Biochemist: The target is a flagellar operon protein from Bacteriovoracales: MERVTHQLTISKHAKKRLLERQIHFSENDYSRLNEAAHKLKLKGVKESLVITDDAAFILDIDRYCLITAVNKDELSDNIFTKIDATMIL

The starting design is an antibody Fv: VH: QVQLVQSGAEVKKPGSSVKVSCKASGGTFSGENLHWVRQAPGQGLEWMGEILYSPGETDYNQRFKGRVTITADESTSTAYMELSSLRSEDTAVYYCARMFIFPFAPRSNIWGQGTLVTVSS VL: DIVMTQTPLSLSVTPGQPASISCRSSQSLLDDFDDNLHHWYLQKPGQSPQLLIYEADDRDSGVPDRFSGSGSGTDFTLKISRVEAEDVGVYYCMQLLYLPFTFGQGTKLEIK

Modelled complex:
């Protein structure tokens, strides 16, 4: 059996970060991230930073999983490793 | 809140095809996968496949290989499942469903009301 | 395909008493992020299925706290602390990790 999911899941870690950091995360945000994950998968991306107006999200594209989120105002001092691509929404 | 409204019951002969519709009311399907699940009378649930509206990719349960086609029309917020070469064992209620989970807002999976398809000679 | 095995297949419970349903998967349902992609559904008579518990132990919005889920990997349990008449129906576990997605056989809950 092949481990394949085609819908973006939200890890428990990411759920915790969204709450702790009070990041707005609407159904529209989820839909945009899910669409982004599918596009990035087609390009062979494994891990991506996806940036919206309010936040940045780290996605594992191979597993279709939102790993974590940070506020956009914290981005300037962060170092992201192992990111194959960046997509700005 | 989004509701999924399906087309009405159908009676079909063996060897024919059926196409069931699923319309999103009060929202759209954009960016969300839509699943199809069936339930034969008195039996359990069986996953048939899914479609991603953008870019329109599909996954099918291999048990239905070549007989099921799932499509979507974003302009009408409607998805379709077509099952061909019908057999009597395809008699079932067919459901469409959204299965995503939202951690911070009132959320449940949203299932259509079901469409009974009866295949009899 | 991942086989989801539920026990028991039927329950008859006196109102106010607890109920417990077990689900075993043929493979671990832990993803690479230690989340269990295992869910519980209730199908009430004449209705479409409705989500109760997602990711093994999280209640969906609006689900009473008398419902709880537990377990990890291959073994999962749904508990109802005090069964009420509205809880009648068929309970299904589901895995949403590996294609094709699969359900358990169902557990029919009845009130004595």
């Amino acid at each position: 059996m092949e481990r394949v999911t085609h819908q973006l899941t939200i890890s428990k870690h990411a759920k915790k970060r969204l709450l702790e950091r009070q990041i707005h995360f609407s159904e529209n945000d989820y839909s945009r991230l899910n669409e982004a994950a599918h596009k990035l998968k087609l390009k062979g991306v494994k891990e991506s930073l996806v940036i919206t107006d309010d936040a940045a999200f780290i996605l594992d594209i191979d597993r279709y999983c939102l790993i974590t989120a940070v506020n956009k105002d914290e981005l300037s001092d962060n170092i992201f490793t192992k990111i194959d691509a960046t997509m700005i929404l | 809140q989004v509701q999924l409204v399906q087309s009405g019951a159908e009676v079909k002969k063996p060897g024919s095809s059926v196409k069931v519709s699923c319309k999103a009311s009060g929202g759209t399907f954009s960016g969300e996968n839509l699943h199809w699940v069936r339930q034969a009378p008195g039996q359990g649930l069986e996953w048939m496949g899914e479609i991603l509206y953008s870019p329109g990719e599909t996954d099918y349960n291999q048990r239905f290989k070549g007989r099921v086609t799932i499509t979507a029309d974003e302009s009408t917020s409607t998805a379709y499942m077509e099952l061909s070469s019908l057999r009597s064992e395809d008699t079932a209620v067919y459901y469409c469903a959204r299965m995503f989970i939202f951690p911070f807002a009132p959320r449940s999976n949203i299932w259509g009301q079901g469409t009974l398809v009866t295949v009899s000679s | 395909d991942i086989v989801m095995t539920q026990t028991p297949l039927s329950l008859s419970v006196t109102p106010g008493q607890p109920a417990s349903i077990s689900c075993r998967s043929s493979q671990s349902l832990l993803d690479d992020f230690d989340d269990n992609l295992h869910h519980w559904y209730l199908q009430k008579p004449g209705q479409s299925p409705q989500l109760l518990i997602y990711e093994a132990d999280d209640r969906d919005s609006g689900v009473p706290d008398r419902f709880s889920g537990s377990g990890s990997g291959t073994d999962f349990t749904l508990k109802i602390s005090r069964v009420e008449a509205e809880d009648v129906g068929v309970y299904y576990c589901m895995q949403l990790l590996y294609l094709p997605f699969t359900f358990g056989q169902g557990t029919k809950l009845e009130i004595k």

How does it sit?

Structural biologist: Numbering each chain sequentially, I'll use H: and L: for heavy and light residues and leave the target's unprefixed. CDR-H3 lays H:Phe100 and H:Phe102 against Tyr30, and H:Phe104 against Leu18 and Leu19. CDR-H1 and CDR-H2 follow the helix from Glu27 to His38, while acidic light-chain residues pair with Lys12, Lys15 and Arg63. These structures and all effects on binding are predictions, with nothing measured.

Biochemist: What happens with H:Glu50→Thr in CDR-H2 and H:Pro103→Met in CDR-H3?

Structural biologist: The pair is predicted to diminish binding sharply. Originally H:Glu50 grazes His6 and H:Pro103 rests on Ile10 and Lys15. Losing proline's rigidity might loosen the loop, but the variant cannot be placed reliably.

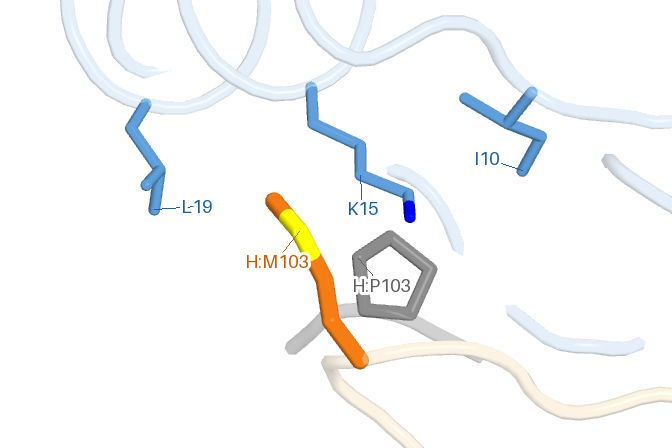
H:Pro103→Met beside Ile10, Lys15 and Leu19, with the old side chain gray, the new one orange and target residues blue. Only one of the repeated predictions is pictured each time, with dashes for its possible hydrogen bonds; the text goes by what most predictions agree on, which may be fewer bonds.

Biochemist: And H:Glu32→Tyr in CDR-H1 with H:Phe100→Arg?

Structural biologist: That is predicted to be deleterious. Tyrosine removes a negative charge near Glu27, but arginine replaces a ring lying against Gln7 and Tyr30. Burying its charge could be costly, though the new geometry is uncertain.

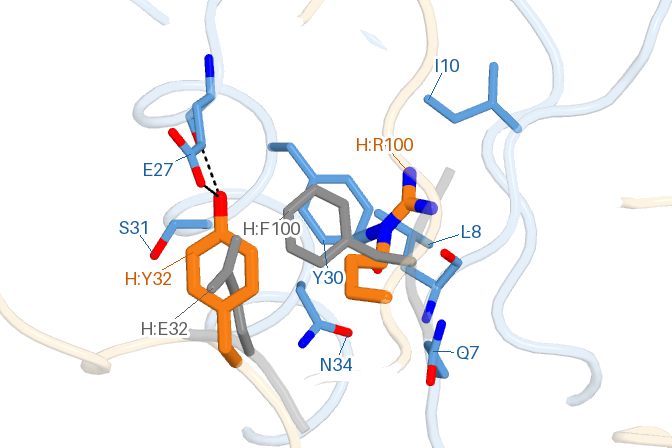
H:Phe100→Arg and H:Glu32→Tyr with Gln7, Glu27 and Tyr30.

Biochemist: What about H:Gly31→Asn in CDR-H1 and L:Leu30→Glu in CDR-L1?

Structural biologist: This step is predicted to be neutral. Heavy position 31 still hydrogen-bonds through its backbone, keeping Asn34 and trading Glu35 for Ser31, so its side chain may matter little. Neither light-chain residue holds a lasting contact.

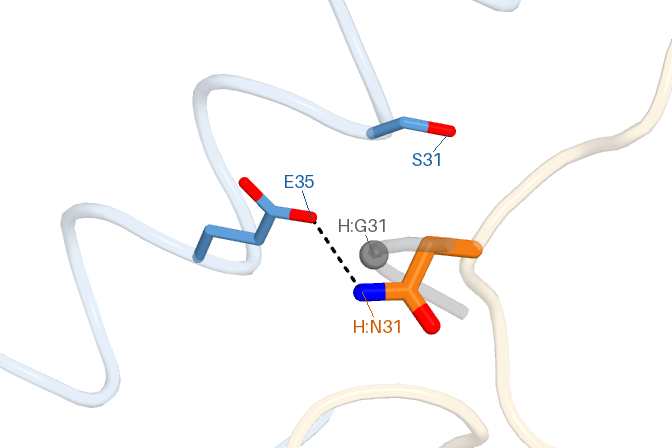
H:Gly31→Asn near Ser31 and Glu35.

Biochemist: How do H:Asn33→Thr in CDR-H1 and H:Phe102→Tyr fare?

Structural biologist: The modelled interface holds level. Threonine exchanges a hydrogen bond to the His6 backbone for bonds to Gln7, and tyrosine loses Ser26 but stays against Glu27 and Tyr30. It looks like an even trade, and neutral swaps aren't retained.

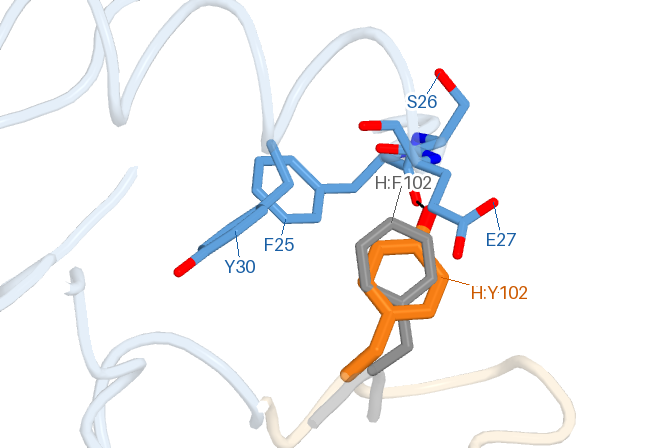
H:Phe102→Tyr with Phe25, Ser26, Glu27 and Tyr30.

Biochemist: Suppose H:Asn33→Asp comes with L:Asp35→Ser in CDR-L1?

Structural biologist: Binding is predicted to diminish. L:Asp35 touches Ser11 and Lys12 and hydrogen-bonds to the latter's backbone, which serine may be too short to reach. Without a dependable structure, the new heavy-chain charge is equally suspect.

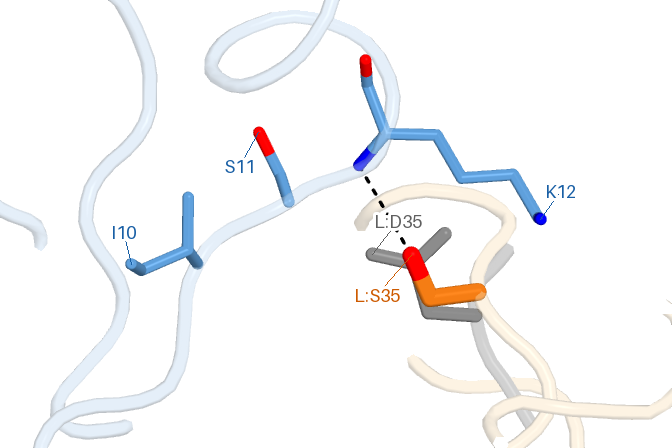
L:Asp35→Ser beside Ile10, Ser11 and Lys12.

Biochemist: And H:Asn33→Leu with H:Glu57→Trp in CDR-H2?

Structural biologist: The modelled interface deteriorates. Leucine's side chain cannot reproduce asparagine's hydrogen bond, and tryptophan adds bulk where glutamate only brushes His6 and His38. Either could contribute, but their placement is unresolved.

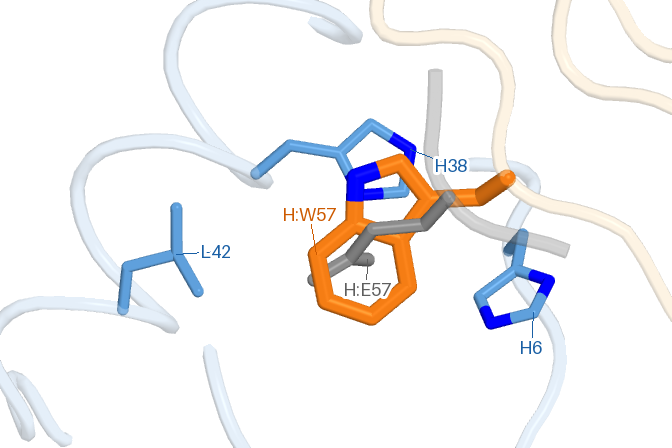
H:Glu57→Trp near His6, His38 and Leu42.

Biochemist: What of H:Leu52→Asp in CDR-H2 and L:Tyr98→Val in CDR-L3?

Structural biologist: Together they are predicted to be deleterious. Leucine lies against His38 and tyrosine against Arg3. The smaller replacements may cover those residues less well, although no trustworthy arrangement emerges.

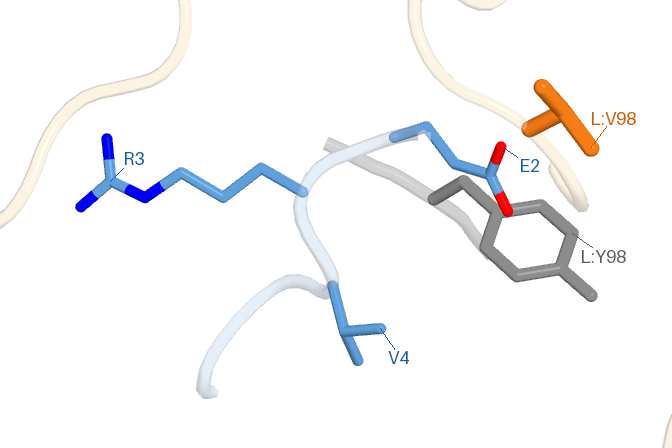
L:Tyr98→Val with Glu2, Arg3 and Val4.

Biochemist: How about H:Asn33→Pro with H:Phe100→Tyr?

Structural biologist: The modelled interface deteriorates severely. Proline gives up the hydrogen bond to His6, and tyrosine adds a hydroxyl to the ring beside Gln7 and Tyr30. The resulting complex is too uncertain to blame either swap.

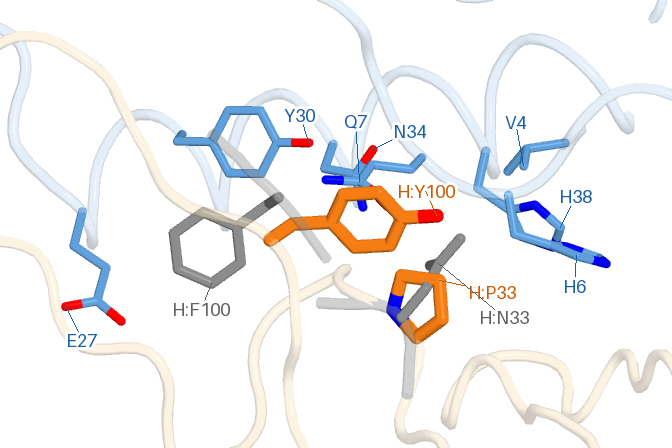
H:Phe100→Tyr and H:Asn33→Pro around His6, Gln7, Tyr30 and Asn34.

Biochemist: And H:Thr28→Ile with H:Glu32→Phe, both in CDR-H1?

Structural biologist: This step is predicted to boost binding, and it becomes the working design. Isoleucine reaches Asn28, where threonine had no stable contact. Phenylalanine replaces an acid close to Glu27 and settles against Glu27, Tyr30 and Ser31. Less repulsion and more packing plausibly outweigh a lost salt bridge between H:Arg107 and Glu27.

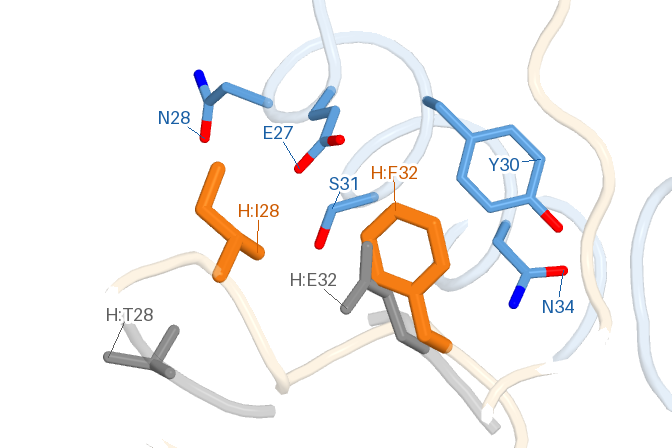
H:Glu32→Phe and H:Thr28→Ile beside Glu27, Asn28, Tyr30 and Ser31.

Biochemist: From there, what do H:Pro55→Phe in CDR-H2 and L:Phe33→Tyr in CDR-L1 do?

Structural biologist: The modelled interface improves, so both carry forward. Proline touched only His38, whereas phenylalanine spans Glu35, His38 and Lys39, and neighbouring H:Ser54 gains a hydrogen bond to Glu35. Tyrosine loses Arg63 but keeps Asp60, Cys65 and Ile67, adding a hydrogen bond to Asp60. Either swap could supply the gain.

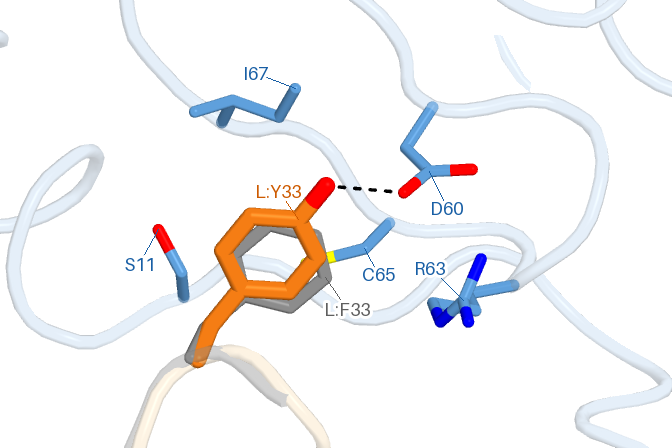
L:Phe33→Tyr with Asp60, Arg63, Cys65 and Ile67.

Biochemist: What about H:Glu57→Ile with H:Phe100→Tyr?

Structural biologist: They are predicted to be neutral, leaving the working design unchanged. Isoleucine adds His6 to the existing His38 contact, and tyrosine sits on Tyr30 as phenylalanine does, so the packing seems largely equivalent.

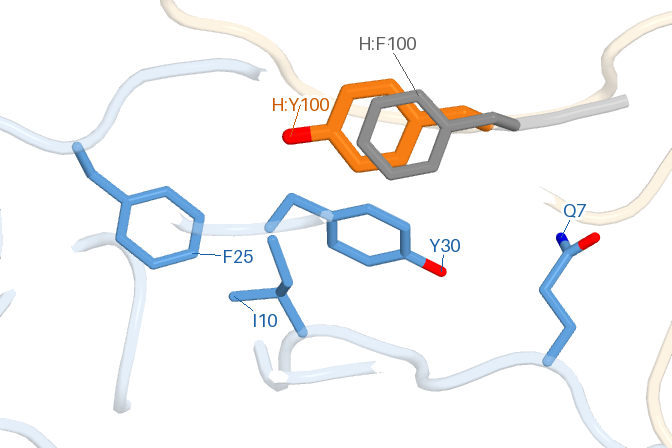
H:Phe100→Tyr near Gln7, Ile10, Phe25 and Tyr30.

Biochemist: And H:Ile28→Val with H:Ser108→Asn in CDR-H3?

Structural biologist: Predicted binding hardly moves, and neither is kept. Valine still reaches Asn28, suggesting a smaller branched side chain suffices. Serine only skims Glu27, so asparagine forfeits little by making no lasting contact.

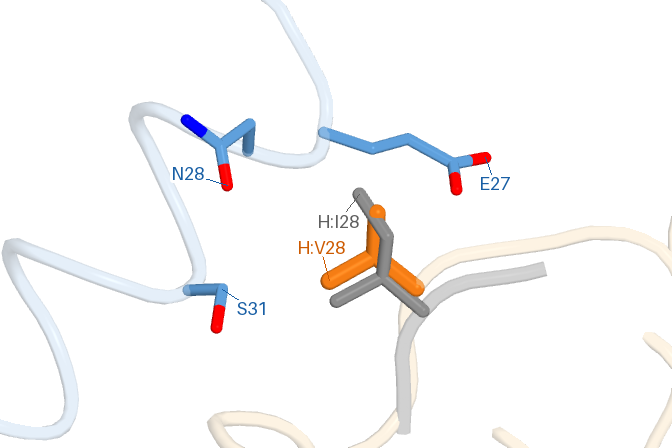
H:Ile28→Val beside Glu27, Asn28 and Ser31.

Biochemist: What comes of L:Tyr33→Arg, plus L:Phe101→Arg in CDR-L3?

Structural biologist: That is predicted to be strongly deleterious. L:Arg33 touches Ser11 and Cys65 but loses tyrosine's hold on Asp60 and Ile67. L:Arg101 gains a hydrogen bond to the Val4 backbone, where phenylalanine had no regular contact. Lost aromatic packing or poorly accommodated charges may outweigh that bond.

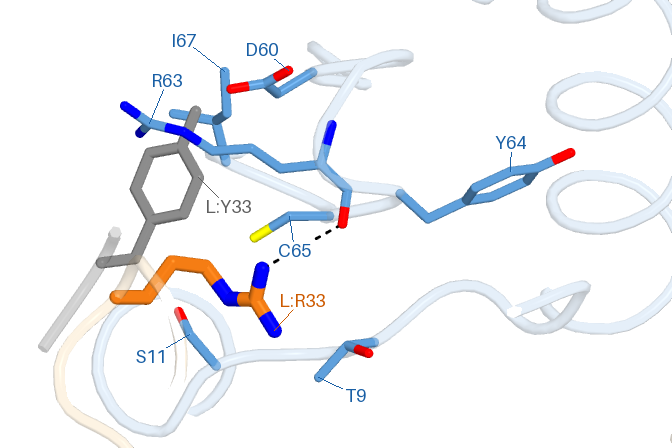
L:Tyr33→Arg with Ser11, Asp60, Cys65 and Ile67.

Biochemist: How do H:Phe100→Tyr and H:Phe104→Gly fare?

Structural biologist: The step is predicted to be neutral and isn't adopted. Tyrosine leaves Tyr30 and merely grazes Gln7 and Ile10, while glycine abandons Leu18, Leu19 and Phe25. The contacts don't explain why this costs so little.

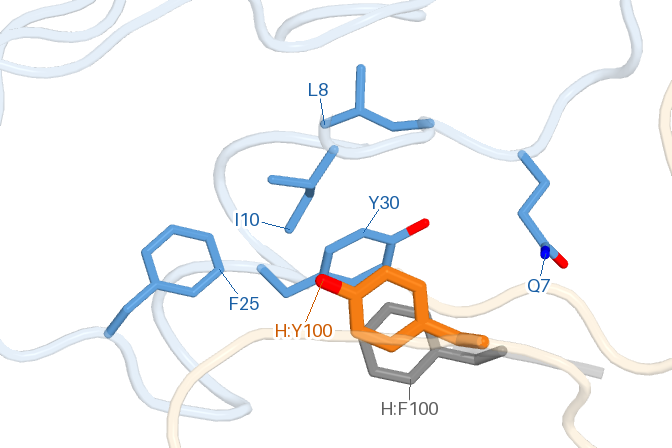
H:Phe100→Tyr among Gln7, Leu8, Ile10, Phe25 and Tyr30.

Biochemist: And H:Asn33→Pro with L:Phe101→Leu?

Structural biologist: This pair is predicted to be beneficial and joins the working design. Asparagine, by now hydrogen-bonded to Asn34, gives way to a proline that keeps Gln7 and adds His6. Leucine, like phenylalanine, has no persistent target contact. Elsewhere H:Glu50 engages Thr5 and the His6 backbone, and H:Asp59 pairs with Arg3, suggesting that this stretch of target seats better. The same proline appeared in a severe predicted loss earlier, so its partner swap or the surrounding sequence probably matters.

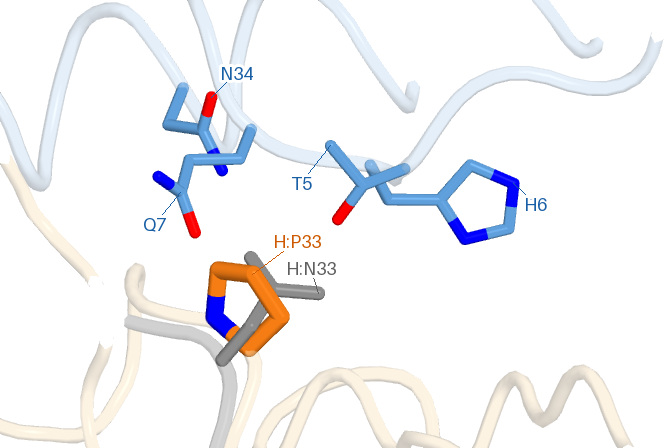
H:Asn33→Pro beside Thr5, His6, Gln7 and Asn34.

Biochemist: Which design comes out best?

Structural biologist: The one carrying H:Thr28→Ile, H:Glu32→Phe, H:Asn33→Pro, H:Pro55→Phe, L:Phe33→Tyr and L:Phe101→Leu, which is predicted to bind far better than the start: VH: QVQLVQSGAEVKKPGSSVKVSCKASGGIFSGFPLHWVRQAPGQGLEWMGEILYSFGETDYNQRFKGRVTITADESTSTAYMELSSLRSEDTAVYYCARMFIFPFAPRSNIWGQGTLVTVSS VL: DIVMTQTPLSLSVTPGQPASISCRSSQSLLDDYDDNLHHWYLQKPGQSPQLLIYEADDRDSGVPDRFSGSGSGTDFTLKISRVEAEDVGVYYCMQLLYLPLTFGQGTKLEIK

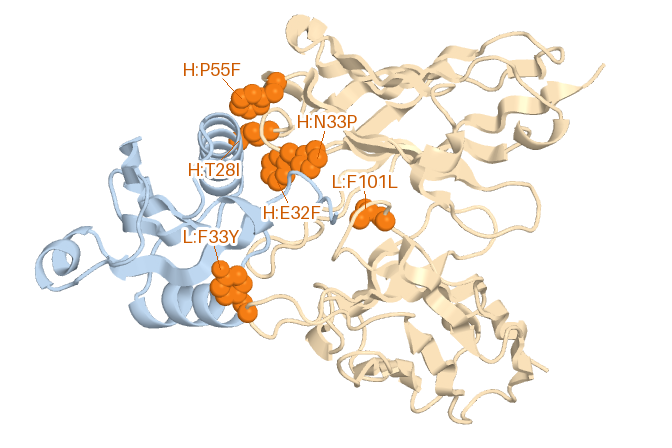
The final complex, with the target pale blue, the binder pale orange and side chains that differ from the start as orange spheres.

Biochemist: So what does this target want from a binder?

Structural biologist: The predictions favor nonpolar side chains along the helix from Glu27 to Lys39: a branched one at H:28 and phenylalanines at H:32 and H:55, with H:Ser30 and H:Ser54 hydrogen-bonding to Glu35 and H:Arg98 pairing with Glu27. They favor tyrosine at L:33, covering Cys65 and Ile67 while bonding to Asp60, and retain light-chain acids facing Lys12, Lys15 and Arg63. The stretch from Arg3 to Gln7 is held by H:Glu50, H:Asp59, L:Tyr98, L:Leu99 and H:Pro33, the last favored alongside L:Leu101. In CDR-H3, an aromatic at H:100 and proline at H:103 seem worth keeping, while H:Phe104 appears less essential than its contacts suggest.

The predictions discourage replacing rings with arginine at H:100, L:33 or L:101, and shrinking H:Glu50, H:Leu52, L:Asp35 or L:Tyr98. Since every step pairs two swaps, each preference for a single position remains an inference.